A valine on an exposed strand of the copper chaperone PCu(A)C, from Gammaproteobacteria, offered a binder both a backbone for hydrogen bonding and a branched side chain for nonpolar packing. A nanobody directed at this site was mutated stepwise, and each mutant was compared with its parent, the best design up to that point. Every structure, and every gain, loss or lack of change, was estimated by computation rather than measured.

Target sequence: MKLKQMRLLLLSVVFFLSSCSNSNDSQIMITDINIIQPLPGKSISAGYFTLTNNTESLIEITKITSPDFESIQIHDSVLDEGIVKMQRIDSLQIKAKSRLVLENGGKHLMLIDKKNSSEMISLNFYEEEKLLISLKTNLTLRSK

Starting nanobody: EVQLVESGGGLVQAGGSLRLSCVASGIDISSEIMAWYRQPPGNERDWVATIGGSYTAPADSVKGRFTVSRDNAKNTLYLQMNSLEPEDTATYYCWDYLFDIWGQGTLVTVSS

Predicted structure:
């Protein structure tokens, strides 16, 4: 009994130390996050943020999930001969030592089919199967 | 310049039909999330219907009577309004969710 508790405590301490020493979190940052209150009828939100990659490697966000939405898609707005087109893209690529800004008229998230009425939402950002960043944010109201 | 221009409003008898158009310029609406809103005289703007990708969703008050659609070749959003009631009297606006851009509106008056 006590030996199993000490082994569990040691594993827990090792896990916490690994989490606390995760310098990759401070080298990959999401700031200026803004998730707009869902649109009526379909519960769809647009999302914006700044991603800063302070690492020496290319970062590729391939999946974004939330327990608060059925799905999250990455979109880009591109200008083609004076006409803006919105298209879905498979990932966000952020070169070493650079920033990527998601903003109106550019790259953005579409958060689809909100599952609850909570104003606080959680977002998880992955490179393949690796969780890079987890965060929580409040919805932003759009003025009427 | 992104612009939305509504047309097709007018005076119609109760039980009648109208089709509103919203012509977009400066933006390809084929995959945009867009909506129709209406503002009854002396009241706030109310949501009517949403379209995005391949889905549509009408408000409960117009379900079964109003249909939102688009013609990608004409870059035009439509609102087909059937079985019109005097309570449908309003200025109707189209709106692009992502760019938060409104048209000028088109007035629909339903007489009893």
């Amino acid at each position: 009994m006590k030996l199993k508790q000490m082994r569990l405590l040691l594993l827990s301490v090792v896990f916490f130390l690994s989490s606390c020493s995760n310098s990759n979190d401070s080298q990959i940052m999401i700031t200026d996050i803004n998730i707009i209150q869902p649109l009526p009828g379909k519960s769809i939100s647009a999302g914006y943020f700044t991603l800063t990659n302070n690492t020496e490697s290319l970062i590729e966000i391939t999946k974004i999930t939330s327990p608060d939405f059925e799905s999250i898609q990455i979109h880009d707005s591109v200008l083609d001969e004076g006409i803006v087109k919105m298209q879905r893209i498979d990932s966000l690529q952020i070169k070493a030592k650079s920033r990527l800004v998601l903003e109106n008229g550019g790259k953005h998230l579409m958060l689809i089919d909100k599952k609850n009425s909570s104003e606080m939402i959680s977002l998880n950002f992955y490179e393949e199967e690796k969780l890079l960043i987890s965060l929580k944010t409040n919805l932003t109201l759009r003025s009427k | 310049e992104v612009q939305l221009v509504e047309s097709g409003g007018g005076l119609v008898q109760a039980g009648g039909s109208l089709r509103l158009s919203c012509v977009a310029s400066g933006i390809d609406i084929s995959s945009e999330i867009m909506a129709w809103y209406r503002q009854p005289p002396g009241n706030e703007r109310d949501w009517v219907a949403t379209i995005g990708g391949s889905y549509t969703a009408p408000a409960d008050s117009v379900k079964g009577r109003f249909t939102v659609s688009r013609d990608n070749a004409k870059n035009t959003l439509y609102l087909q309004m059937n079985s019109l009631e005097p309570e449908d009297t309003a200025t109707y606006y189209c709106w692009d969710y992502l760019f938060d851009i409104w048209g000028q509106g088109t007035l629909v008056t339903v007489s009893s």

In the starting model, the binder's CDR1 loop ran along target residues Val84 to Met86. CDR2 and framework residue Trp47 met the target's Pro40 to Ile44, while CDR3 reached from the target's Leu39 and Ala46 across to Val84 and Gly105.

## Mutant 1: Y55H and F99V

Y55H replaced a CDR2 tyrosine that lay against the target's Lys42 and Ile44, and F99V a CDR3 phenylalanine resting on Val84 and Gly105. The mutant ranked lower than the starting design. It had no reliable pose, so lost nonpolar surface at either position was only a possible explanation.

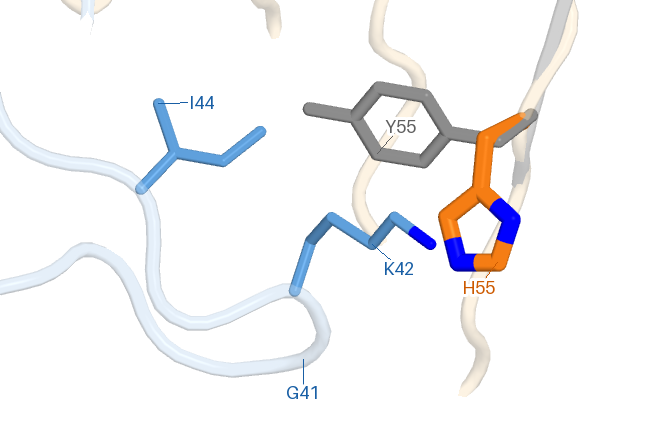
Y55H is laid onto the parent's pose, with the old side chain gray, the new one orange, and target residues Gly41, Lys42 and Ile44 blue. The close-ups each come from a single predicted structure, whose polar contacts are dashed; only those that persist from model to model count as bonds in the text.

## Mutant 2: T50A

T50A altered a CDR2 threonine that hydrogen-bonded to the backbone of the target's Pro40. Predicted affinity decreased. The mutant could not be placed with confidence, but alanine has no hydroxyl, and losing that bond was the likely cost.

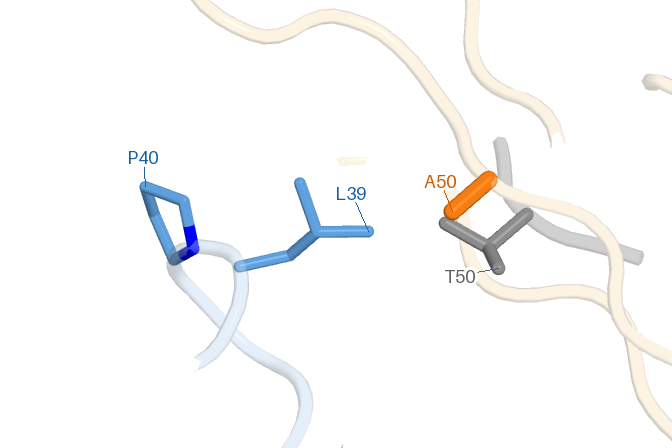
T50A is shown beside target residues Leu39 and Pro40.

## Mutant 3: S31T, Y55K and Y97M

The binder's Ser31 hydrogen-bonded to the target's Met86 backbone, and Tyr55 covered Lys42 and Ile44. Its Tyr97 touched Leu39, Ser45, Ala46, Met110 and Arg142, bonding to the Ala46 backbone and, through its own backbone, to Arg142. Mutating all three was predicted to be damaging. No dependable pose emerged, and the effects could not be separated.

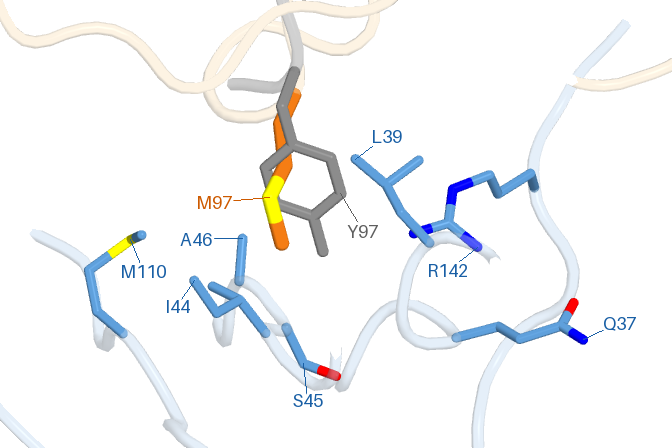
Y97M is shown among target residues including Leu39, Ala46, Met110 and Arg142.

## Mutant 4: Y55K and Y97F

Y55K replaced the ring beside the target's Lys42 and Ile44, while Y97F removed the hydroxyl that bonded to the Ala46 backbone. The pair ranked below the parent, still the starting design. With the pose uncertain, either charge repulsion from Lys42 or the missing hydroxyl might have accounted for this result on its own.

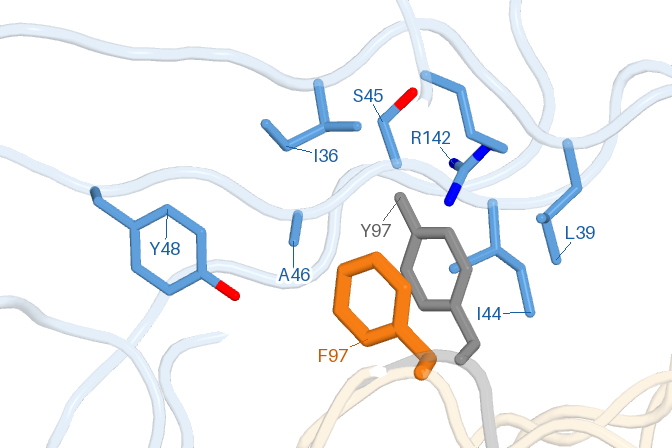
Y97F is shown with target residues including Leu39, Ile44, Ala46 and Tyr48.

## Mutant 5: Y97F

Y97F was next made alone, at the tyrosine lodged among the target's Leu39, Ala46, Met110 and Arg142. Predicted affinity increased greatly, and this mutant became the parent.

Phe97 settled against Leu39, Ile44 and Ala46 without the former hydrogen bonds. The binder's Leu98 left His108 and gained packing and a backbone hydrogen bond with Gly105, while its Asp100 lost contact with Arg142. The largely nonpolar patch probably suited a plain ring, allowing CDR3 to sit more favorably. The comparison also identified Y55K as the liability in mutant 4.

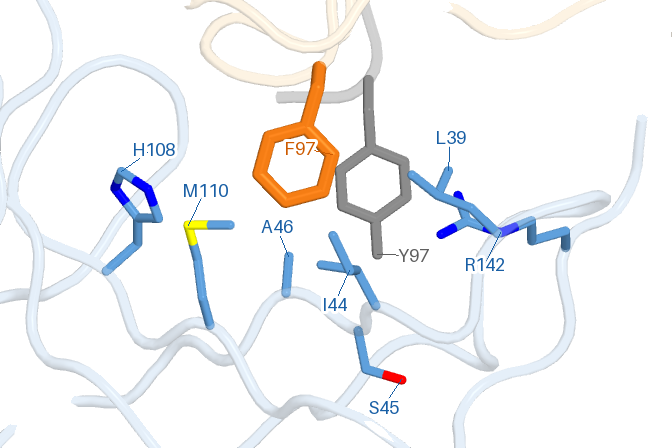
Y97F is shown with target residues including Leu39, Ile44, Ala46 and Met110.

## Mutant 6: I27L, Y55L and L98Y

In the new parent, Ile27 grazed the target's Ile83 and Val84, Tyr55 leaned on Lys42, and Leu98 touched Met86 and Gly105, bonding to the latter's backbone. The three mutations were predicted to destabilize the complex severely. A bulky tyrosine at 98 may have disturbed CDR3, but there was no trustworthy pose, and no mutation was isolated.

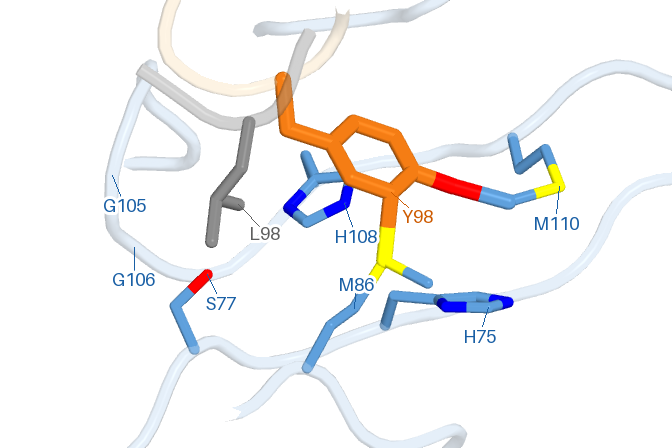
L98Y is shown near target residues including Met86, Gly105 and His108.

## Mutant 7: F97Y and F99N

F97Y returned a hydroxyl to the ring on the target's Leu39, Ile44 and Ala46, and F99N replaced the ring on Val84 and Gly105 with a small amide. This mutant ranked far lower, and its placement was unresolved. Both mutations brought polar groups to nonpolar contacts, although undoing Y97F could alone have explained much of the loss.

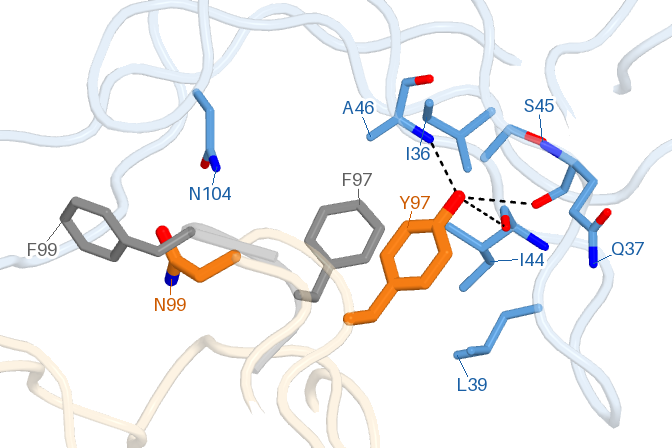
F97Y and F99N are shown with target residues including Leu39, Ile44, Ala46 and Asn104.

## Mutant 8: E32V and Y55F

The binder's Glu32 only brushed the target's Met86, and its Tyr55 rested on Lys42. E32V and Y55F together were predicted to be advantageous, and both were carried forward.

The new residues kept much the same contacts, while the binder's Ser31 gained packing against Lys85 and its Ile33 against Leu39. Shedding polar groups while retaining the ring may have made the interface easier to bury, but neither mutation could be credited separately.

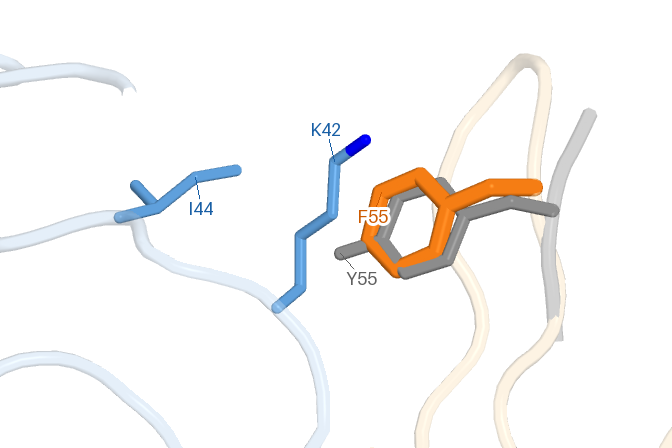
Y55F is shown beside target residues Lys42 and Ile44.

## Mutant 9: T50D

T50D put a carboxylate in place of the hydroxyl that bonded to the target's Pro40 backbone. Predicted affinity decreased sharply, and no convincing pose was found. A backbone carbonyl needs a hydrogen-bond donor, which neither ionized aspartate nor the earlier alanine supplies. Burying a charge probably added to the penalty.

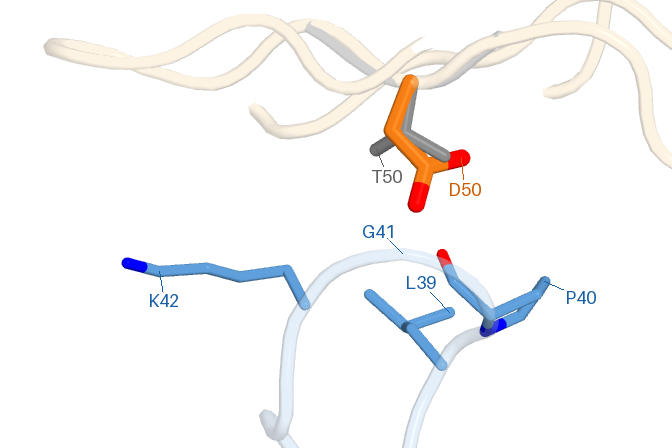
T50D is laid onto the parent's pose beside target residues Leu39, Pro40, Gly41 and Lys42.

## Mutant 10: S54D, T56A and P58V

Ser54, Thr56 and Pro58, all in CDR2, made no lasting contact with the target. The triple mutant ranked higher and became the parent. The replacements made no lasting contact either, so the contacts did not explain the gain; an effect on loop shape was one possibility.

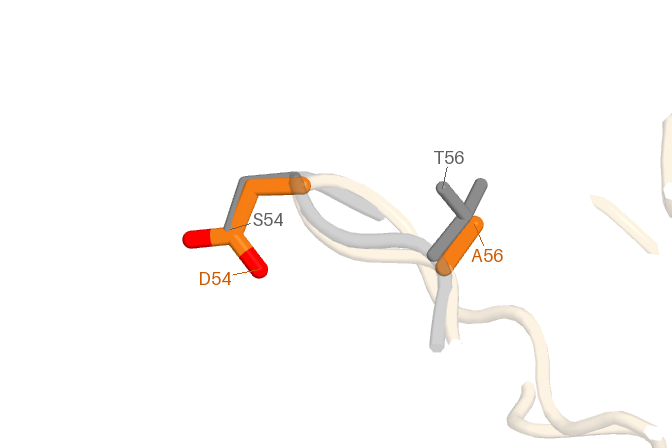
S54D and T56A are shown with no target residue near enough to be drawn.

## Mutant 11: S31G, F55V and F97Y

In this parent, Ser31 touched the target's Lys85 and bonded to the Met86 backbone, Phe55 covered Lys42 and Ile44, and Phe97 contacted Leu39, Ile44, Ala46, Met86 and Met110. The combined mutations were predicted to be highly damaging. The pose was doubtful, but the result agreed with the earlier preference for phenylalanine at 97. Losing the serine hydroxyl and the ring at 55 may also have contributed.

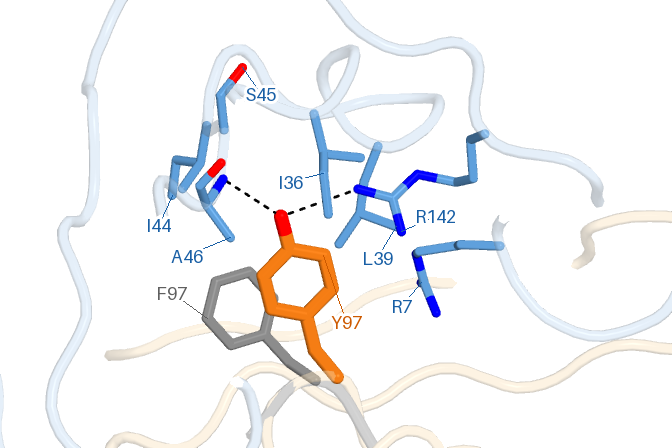
F97Y is shown among target residues including Leu39, Ile44, Ala46 and Arg142.

## Mutant 12: F99L

F99L exchanged the ring lying on the target's Val84 and Gly105 for a smaller, branched hydrocarbon. A large decrease in predicted affinity followed.

Leu99 merely skimmed Val84, Asn104 and Gly105. The binder's Ile27 gained packing on Val84, but Ser31 lost its packing on Lys85, as did Leu98 on Gly105. Hydrophobicity alone appeared insufficient here: the position probably needed the reach and flat face of the ring.

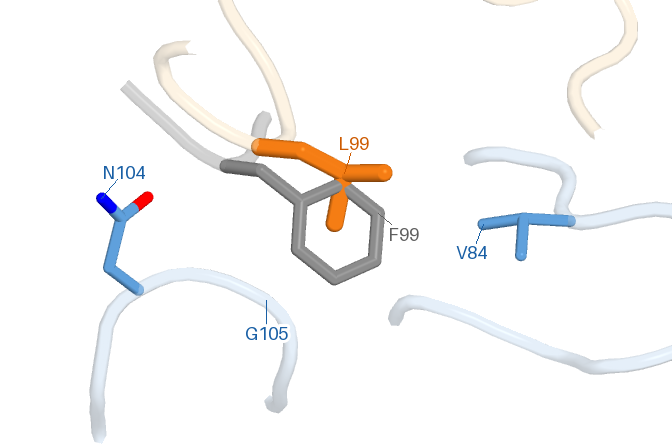
F99L is shown with target residues Val84, Asn104 and Gly105.

## Mutant 13: G26L, I27V and F55E

The binder's Gly26 paired with the backbone of the target's Val84, Ile27 lightly touched Ile83 and Val84, and Phe55 lay over Lys42 and Ile44. Replacing them was predicted to destabilize the complex.

Leu26 and Val27 preserved the CDR1 contacts. Glu55 formed a salt bridge with Lys42, which the binder's Ile33 and Thr50 now also touched. An ion pair competing with water may have been a poor substitute for ring packing, though the CDR1 mutations could have carried their own cost.

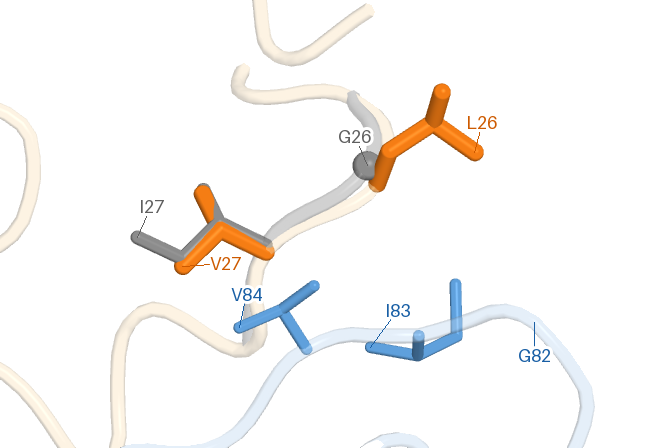
G26L and I27V are shown beside target residues Gly82, Ile83 and Val84.

## Mutant 14: D28A, F55L and D100G

The binder's Asp28 paired with the target's Val84 backbone and lay against Lys85, Phe55 covered Lys42 and Ile44, and Asp100 just reached Asn104. The mutant ranked far below the parent.

Ala28 and Gly100 retained those contacts, but Leu55 kept only Lys42. The binder's Phe99 gained a backbone hydrogen bond to Asn104, whereas Thr50 lost its bond to Pro40. A loosened CDR2 and the removal of negative charge near Lys85 were both plausible causes.

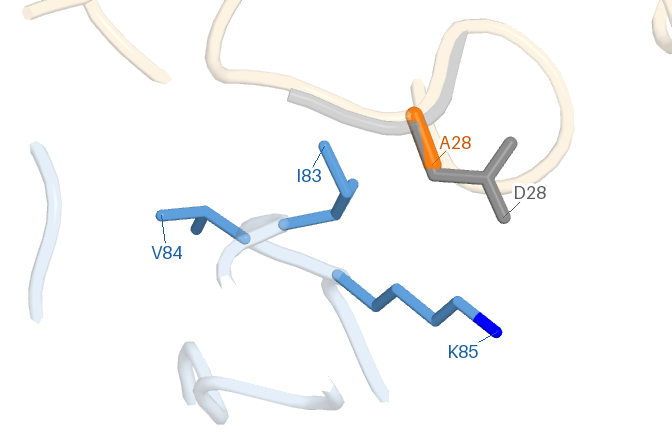
D28A is shown beside target residues Ile83, Val84 and Lys85.

## Mutant 15: S31N, F55L and F99L

S31N altered the serine at the target's Lys85 and Met86, F55L the ring on Lys42 and Ile44, and F99L the ring on Val84 and Gly105. Together they were predicted to be severely damaging.

Asn31 kept the Met86 hydrogen bond but not the Lys85 packing, Leu55 scarcely reached Lys42, and Leu99 held only Val84. The binder's Phe97 also lost Ile44, and Leu98 lost both packing and bonding with Gly105. Since F99L had been costly alone, the share of the other mutations was unclear.

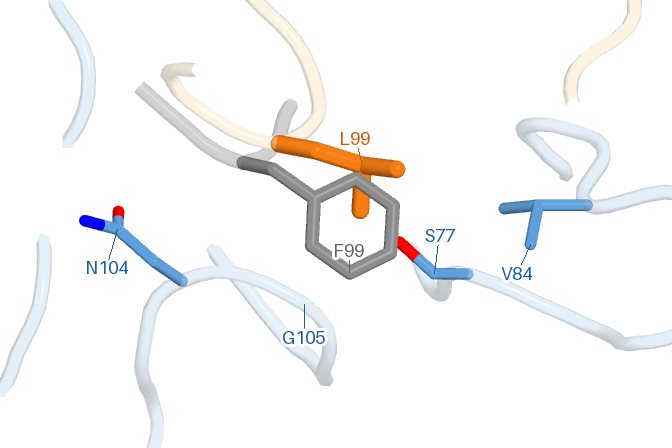
F99L is shown with target residues Ser77, Val84, Asn104 and Gly105.

## Mutant 16: I27Q and D28K

I27Q changed a residue in glancing contact with the target's Ile83 and Val84, and D28K reversed the charge of one that bonded to Val84 and touched Lys85. Predicted affinity decreased steeply.

Gln27 remained peripheral. Lys28 kept the backbone bond but packed against Ile83 instead of Lys85, and the binder's Ser31 lost its Lys85 contact too. Repulsion between the lysines was a reasonable inference, although I27Q was not tested separately.

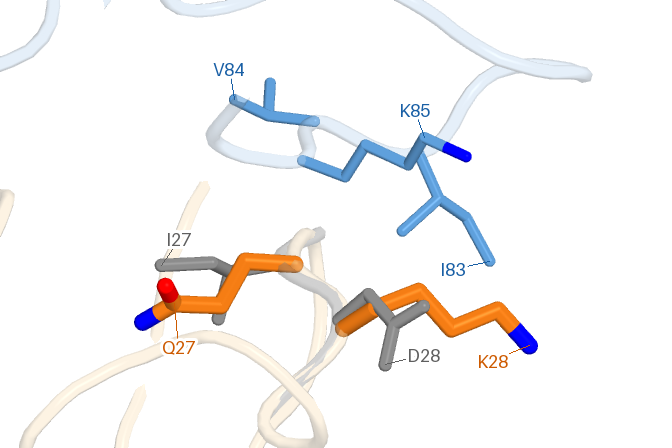
D28K and I27Q are shown beside target residues Ile83, Val84 and Lys85.

## The final design and the site's preferences

Mutant 10 was the best design overall. Carrying E32V, S54D, Y55F, T56A, P58V and Y97F, it ranked far higher than the starting nanobody, and its interface was predicted with confidence.

Final nanobody: EVQLVESGGGLVQAGGSLRLSCVASGIDISSVIMAWYRQPPGNERDWVATIGGDFAAVADSVKGRFTVSRDNAKNTLYLQMNSLEPEDTATYYCWDFLFDIWGQGTLVTVSS

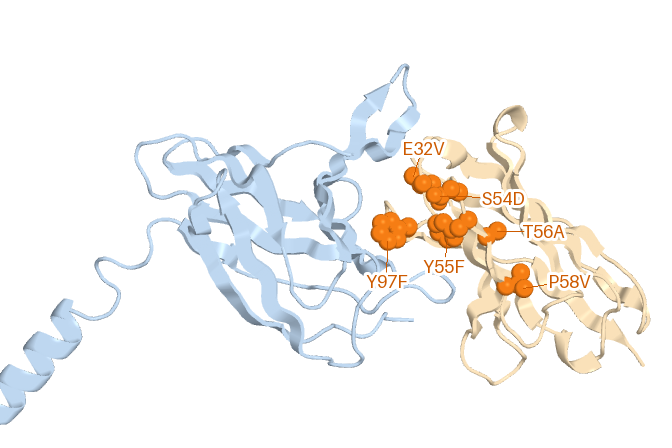
The whole final complex is shown with the target pale blue, the binder pale orange, and side chains that differ from the start as orange spheres.

The predictions favored a binder that combined nonpolar packing with hydrogen bonds to the target's backbone. In CDR3, the clearest preferences were phenylalanine at 97, on the patch around Leu39, Ile44 and Ala46, and phenylalanine at 99, over Val84 and Gly105, with Leu98 bonded to Gly105 between them. In CDR2, they favored the hydroxyl of Thr50 for Pro40 and, less certainly, a nonpolar aromatic ring at 55 for Lys42 and Ile44. CDR1 held Val84 through the backbones of Gly26 and Asp28, and Met86 through the side chain of Ser31. The binder's Ile33, Trp47, Ala57 and Trp95 completed the interface but were never varied.

The predictions disfavored tyrosine at 97, leucine at 99, alanine or aspartate at 50, and lysine at 55. Evidence from combined mutations alone also argued against smaller side chains at 55 and against removing or reversing the negative charge at 28.